Target, a MoaD/ThiS family protein from Planctomycetaceae bacterium: MRIHVELPSSLLHESGATPQISVTASSPLDAVQQLGRRFPQLEKRLFDSEGHLFPYLTMLHNGHPLLPAQMRAVACQDGDKLEIMTLAGGG

Starting nanobody, numbered sequentially along the chain: QVKLEESGGGSVQTGGSLRLTCAASGRIKSILNMGWFRQAPGKEREFVSGINLSDGSTGYADSVKGRFTISRDNAKNTVDLQMNSLKPEDTAIYYCAAIIEVSTRSGTEVELYWGQGTQVTVSS

Predicted complex (target, then binder):
């Protein structure tokens, strides 16, 4: 499934990533894990050293907030929008 | 019209403690994350601590780990930041921030909100 991921500017500094990135993924968690593998600086900003998403991140799937358990369980559909929000990006 | 209000700031001596509270009020469907940032004179605003209100997980900046504890009150839309072993380097304006789901006529919206800040001063 082709997923359109939107990232806040605070996550993009010196990462090489763009504010909107398409990935082929089966779930929202799969999508952000692929972005972390592609962009090492983004990985450091998304995941702690144990591989868990930082608690100050919120993920919206087609405008709806995802609970942490839903990030793995929700199946993506083609054209889905995934938006990442962060407390760290206030500004 | 969601509002975040900080309280508990003030002046203390090095080694002292303060407890900050952030209260969210207004037309709120749910609060997804709350946290604290700080800005010292001449420096950029930096992350201090945050909590995910759906699963209770917490995060801290390295500079405050072991000294600061974030917690939530399950009965209220509030979070506290307990600040122990304070240092002059902790002197800053402390801001509460939250990602909040609000109901609108077109459905729900998720937005980032900021408080006005509360001053913490740690003297040597």
């Amino acid at each position: 499934m082709r997923i359109h991921v939107e990232l806040p500017s605070s996550l993009l500094h010196e990462s090489g990533a763009t504010p909107q990135i398409s990935v082929t993924a089966s779930s929202p968690l799969d999508a952000v894990q692929q972005l972390g593998r592609r962009f090492p600086q983004l990985e450091k900003r998304l995941f702690d050293s144990e591989g868990h998403l930082f608690p100050y991140l919120t993920m919206l799937h087609n405008g709806h907030p995802l609970l942490p358990a839903q990030m793995r369980a929700v199946a993506c559909q083609d054209g889905d929008k995934l938006e990442i929000m962060t407390l760290a990006g206030g500004g | 019209q969601v509002k975040l209000e900080e309280s508990g700031g003030g002046s203390v001596q090095t080694g002292g403690s303060l407890r900050l509270t952030c209260a969210a009020s207004g037309r709120i469907k749910s609060i997804l994350n709350m946290g604290w940032f700080r800005q010292a004179p001449g420096k950029e605003r930096e992350f201090v601590s945050g909590i995910n209100l759906s699963d209770g997980s917490t995060g801290y900046a390295d500079s405050v780990k072991g000294r600061f504890t974030i917690s939530r009150d399950n009965a209220k839309n509030t979070v506290d930041l307990q600040m122990n072993s304070l240092k002059p380097e902790d002197t800053a304006i402390y801001y509460c921030a939250a990602i909040i789901e609000v109901s609108t006529r077109s459905g729900t919206e998720v937005e980032l909100y900021w408080g006005q800040g509360t001053q913490v001063t740690v003297s040597s």

All structures and binding outcomes here are predicted by computation, and none has been measured.

## Mutant 1: L32F

L32F replaces a CDR1 leucine that packs against target T58 and P65. Introducing it is predicted to lower binding. No reliable pose emerges, so the new contacts are unknown, but a rigid ring may fit less easily than leucine. The starting design remains the current lead.

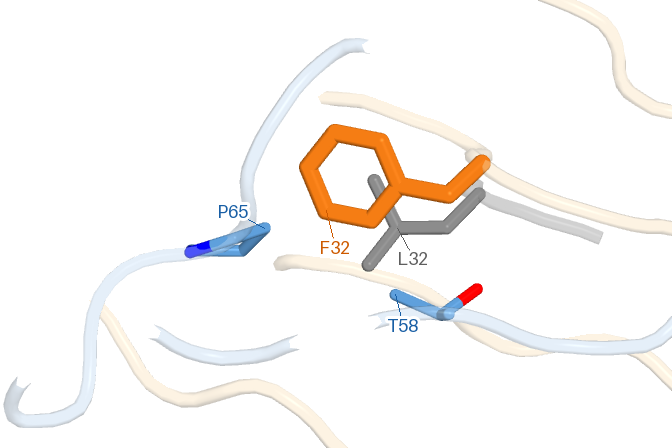
L32F beside target T58 and P65, with the old side chain gray, the new one orange and target residues blue. Each close-up shows one of several predicted models, with close polar atoms joined by dashes; the text follows the consensus of the predictions, so the two can differ.

## Mutant 2: L112N

L112N changes a CDR3 leucine resting on target L87. It probably leaves the binder holding the target more tightly, by prediction. N112 hydrogen-bonds to the target's T86 backbone and touches G89, while binder W114 gains contact with target A88. An amide plausibly suits the exposed backbone of this glycine-rich tail. L112N joins the current lead.

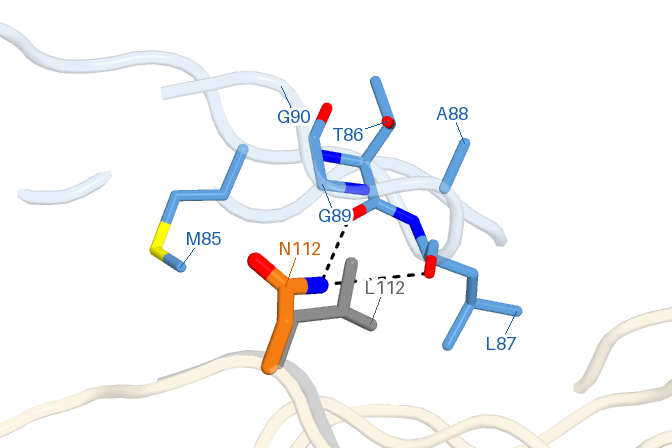
L112N beside target residues M85 through G90.

## Mutant 3: A97S

A97S adds a hydroxyl to a CDR3 alanine touching target L87. With it in place, the binder is predicted to outperform the current lead. S97 keeps that contact and hydrogen-bonds to the L87 backbone. Binder N33 gains a bond to the target's L57 backbone, while binder N112 loses its bond to target T86. Serine likely helps by adding a polar partner with little bulk. The change is kept.

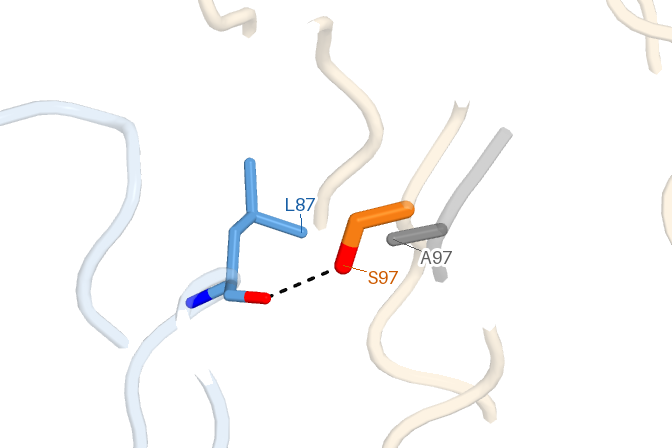
A97S beside target L87.

## Mutant 4: N33P

N33P replaces a CDR1 asparagine that bonds to the backbone of target P55 and L57 and packs on L87. The change appears to impair predicted binding. P33 touches target Y56 and L87, and binder L32 gains contact with target T58. Proline cannot donate hydrogen bonds, and the added packing apparently does not compensate. N33 stays.

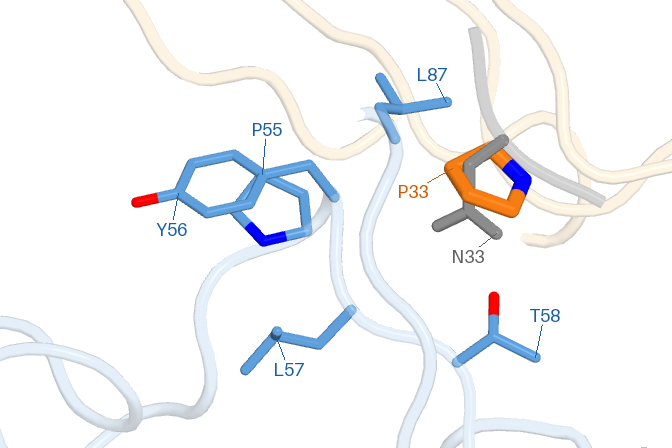
N33P with target P55, Y56, L57, T58 and L87.

## Mutant 5: S97M

S97M lengthens the CDR3 residue that touches target L87 and bonds to its backbone. In this model, it appears to leave the binder far worse at binding. The complex has no dependable pose. Methionine lacks the hydroxyl and probably crowds a space that accommodates alanine or serine. S97 stays.

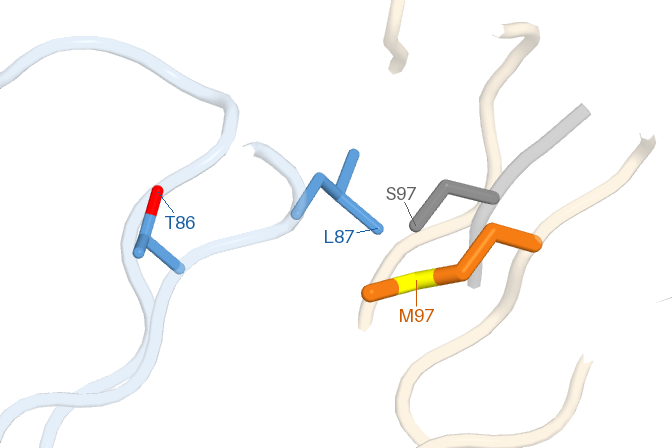
S97M beside target T86 and L87.

## Mutant 6: S57R

S57R changes a CDR2 serine that only grazes target P55. Introducing it is predicted to raise binding. R57 hydrogen-bonds to the backbone of target L53, so the likely benefit is a side chain long enough to engage a loop that serine hardly reaches. It is carried forward.

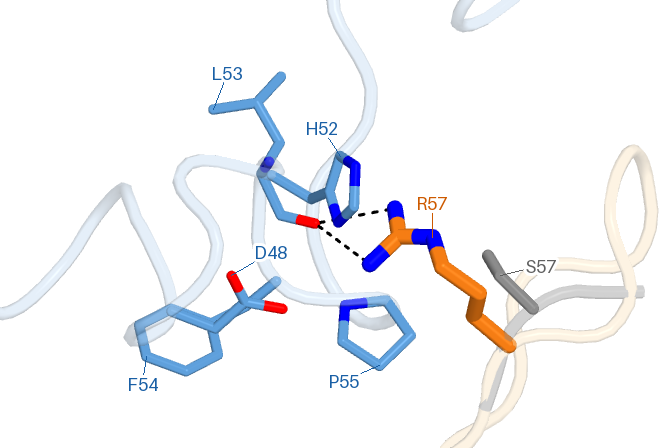
S57R near target D48, H52, L53, F54 and P55.

## Mutant 7: N33P

N33P now enters the lead containing R57, where N33 bonds to target T58 and the P55 and L57 backbone, and touches L87. The binder is predicted to hold the target less tightly. P33 again packs on target Y56 and L87, and binder N52 gains a bond to the target's P55 backbone. That bond seems insufficient to replace those of N33, which is retained.

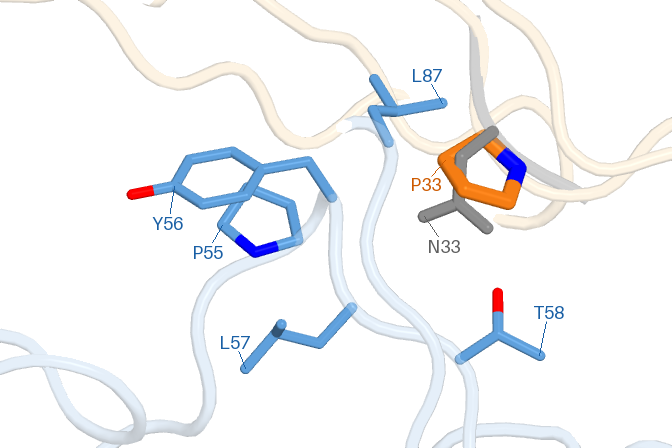
N33P among target residues P55 through T58 and L87.

## Mutant 8: I51V

I51V trims a CDR2 isoleucine in marginal contact with target P55. With it in place, the binder roughly matches the current lead in predicted binding. Valine is just as distant a partner, suggesting that the missing methyl group contributes little. The change is not adopted.

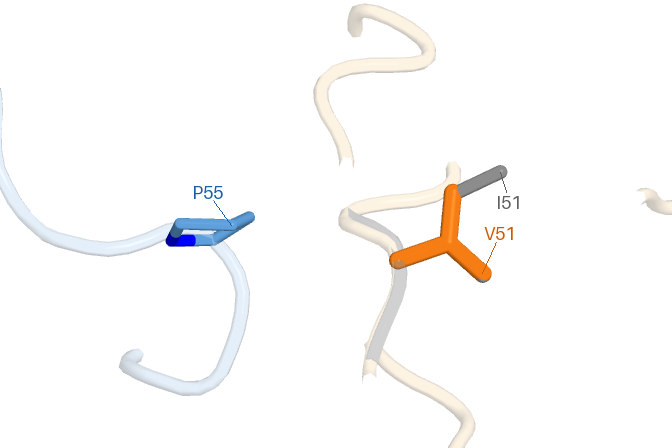
I51V near target P55.

## Mutant 9: N33Q

N33Q extends the CDR1 amide that bonds to target P55, L57 and T58 and touches L87. It appears to impair predicted binding severely. Q33 keeps those contacts, adds a backbone bond and packing with target Y56, and binder V110 loses contact with target P65. The contacts do not readily explain so large a drop, though the extra length may shift the fit. N33 stays.

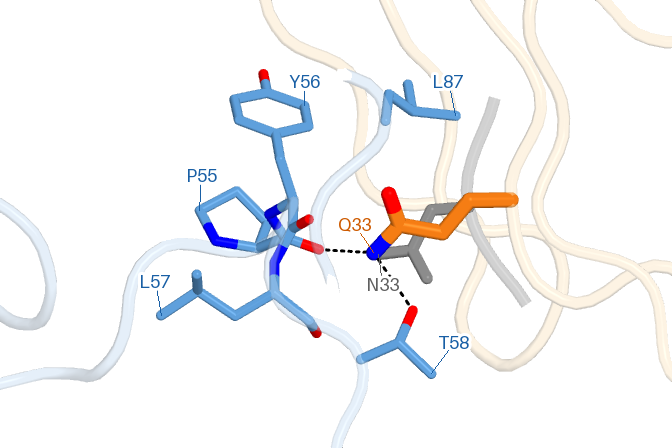
N33Q with target P55, Y56, L57, T58 and L87.

## Mutant 10: I99W

I99W enlarges a CDR3 isoleucine lying against target M85, T86 and L87. In this model, the binder appears much worse at binding. Its placement on the target becomes uncertain, perhaps because the indole is too large to sit against this strand. The current lead keeps I99.

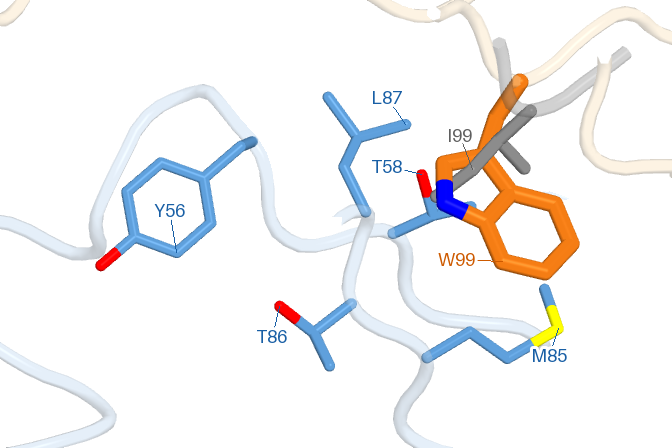
I99W beside target Y56, T58, M85, T86 and L87.

## Mutant 11: N33P and S106G

N33P replaces the CDR1 residue contacting target P55, L57, T58 and L87, while S106G changes a CDR3 serine with no consistent target contact. Introducing both is predicted to lower binding. P33 packs on target Y56 and L87 without hydrogen bonds, and G106 remains unengaged. The result resembles N33P alone, so glycine offers no evident rescue. Neither change is kept.

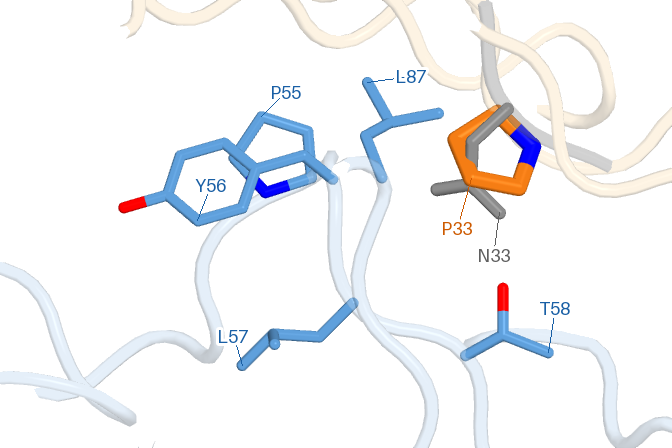
N33P beside target residues P55 through T58 and L87.

## Mutant 12: V110I

V110I adds a carbon to the CDR3 valine packed against target L60, P65 and M85. It probably leaves the binder attached far less tightly, according to the prediction. I110 touches the same residues, so the contacts leave the loss unexplained. This hydrophobic patch may simply have no spare room. V110 stays.

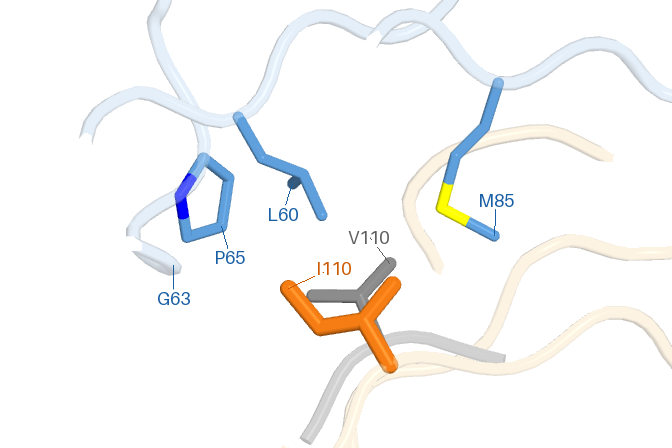
V110I with target L60, G63, P65 and M85.

## Mutant 13: L32M and R57Y

L32M changes the CDR1 leucine on target P65, and R57Y replaces the CDR2 arginine bonded to the target's L53 backbone. With both in place, predicted binding about matches the current lead. M32 touches target T58 and P65. Y57 bonds to target D48 and H52 and packs on them and P55. Meanwhile, binder N52 loses target P55 and binder N112 loses target G89. Gains and losses may cancel, but the changes cannot be judged separately. Neither is adopted.

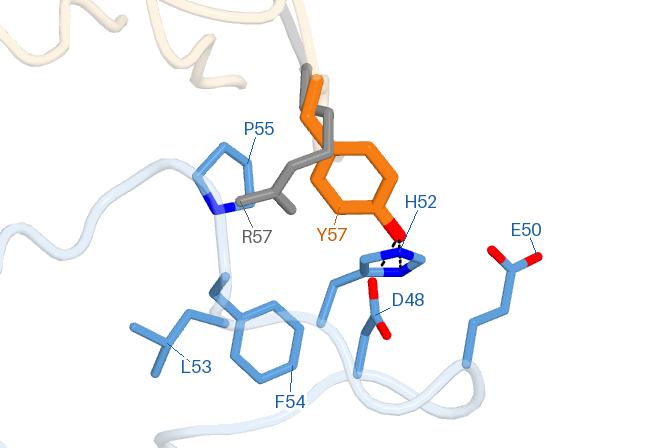
R57Y near target D48, H52, L53, F54 and P55.

## Mutant 14: S97F

S97F puts an aromatic ring in place of the CDR3 serine bonded to the target's L87 backbone. It appears to impair predicted binding greatly. As with methionine, no trustworthy pose results, which supports the idea that this position has room only for a small side chain. S97 stays.

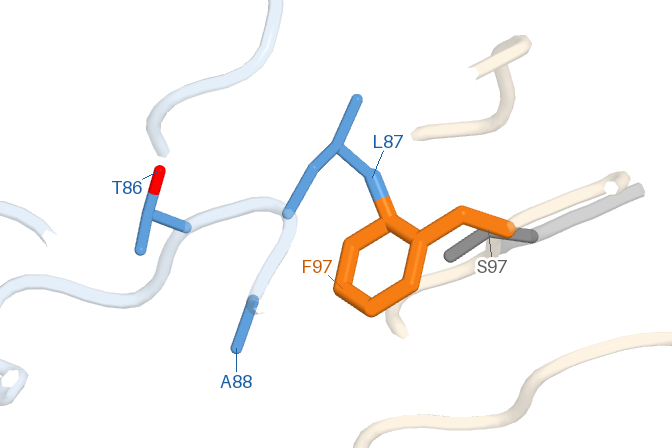
S97F beside target T86, L87 and A88.

## Mutant 15: S54Y and N112W

S54Y changes a CDR2 serine that brushes target L67 and P68. N112W replaces the CDR3 asparagine that here bonds to the target's L87 backbone and touches G89. In this model, the pair appears to leave the binder no better or worse at binding.

Y54 bonds to the target's P65 backbone and packs along P65, L66 and L67. W112 keeps the L87 bond and covers target L87, A88 and G89. Binder L32 gains target T58, and binder N33 gains target Y56. However, binder E101 and V110 lose target P65, and binder W114 loses target A88. The large rings seem to redistribute contact without a net benefit, and neither is kept.

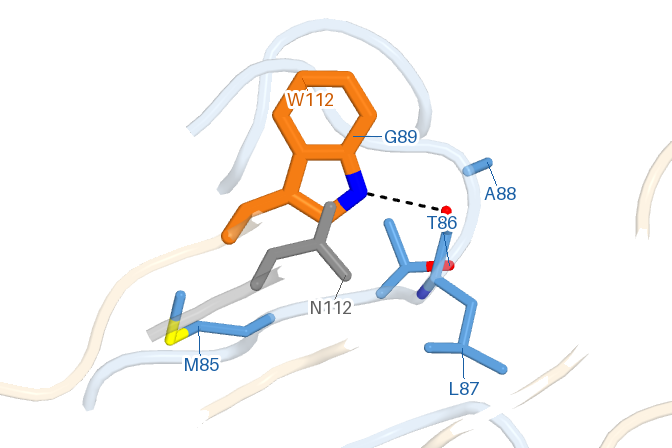
N112W beside target residues M85 through G89.

## Mutant 16: G59I and E111Q

G59I adds a side chain to a CDR2 glycine that skims target P55, and E111Q neutralizes a CDR3 glutamate that scarcely meets target M85. Introducing both is predicted to raise binding. I59 packs against target F54, P55 and Y56, and binder R57 gains contact with target P55. Q111 remains peripheral. Hydrophobic packing on these rings is a plausible reason, but removing the charge could also matter, and neither change is tested alone. Both join the current lead.

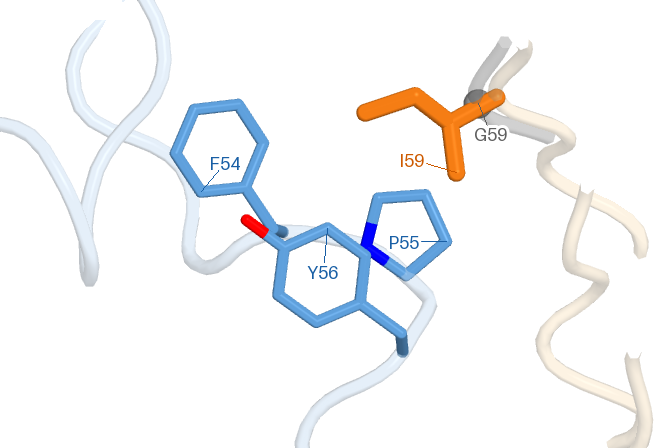
G59I with target F54, P55 and Y56.

## Mutant 17: N52D

N52D introduces a negative charge at a CDR2 asparagine packed on target P55. Predicted binding is probably just as tight as before. D52 keeps that contact, and binder N112 gains a bond to the target's G89 backbone. The similar shapes of the two side chains may explain the tolerance. N52 is retained.

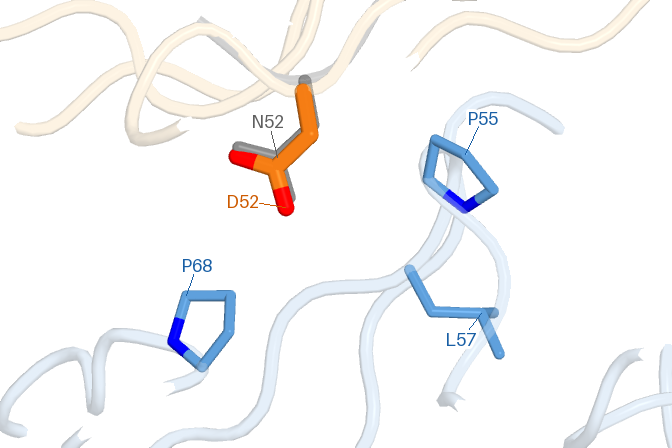
N52D near target P55, L57 and P68.

## Final design and target preferences

The best design is mutant 16, carrying S57R, G59I, S97 in place of A97, E111Q and L112N. It is predicted to bind far better than the starting nanobody, with a confidently modelled interface.

Final sequence: QVKLEESGGGSVQTGGSLRLTCAASGRIKSILNMGWFRQAPGKEREFVSGINLSDGRTIYADSVKGRFTISRDNAKNTVDLQMNSLKPEDTAIYYCSAIIEVSTRSGTEVQNYWGQGTQVTVSS

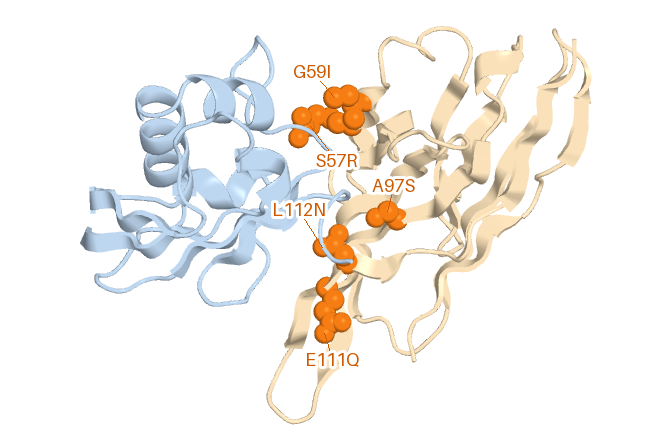
The final complex, with the target pale blue, the binder pale orange and side chains that differ from the start shown as orange spheres.

Along the target's M85 to G90 stretch, the predictions favor compact packing combined with hydrogen bonds to backbone. Binder I99 supplies aliphatic contact, S97 a small hydroxyl and N112 an amide, while framework F37 and W114 lie against the tail.

At the target's L53 to T58 stretch, they favor asparagine at binder position 33 and a long, hydrogen-bonding side chain such as arginine at 57. Binder F47 packs on target Y56, and I59 adds hydrophobic contact nearby, although its benefit is seen only together with Q111. Around target P65, binder L32, E101 and V110 provide the packing, with valine preferred to isoleucine at 110.

The predictions argue against phenylalanine at binder position 32, proline or glutamine at 33, bulky residues at 97 and tryptophan at 99. Conservative changes at 51 and 52 make little difference. Additional contacts alone do not ensure better predicted binding, and at positions 33 and 110 even one extra carbon is costly.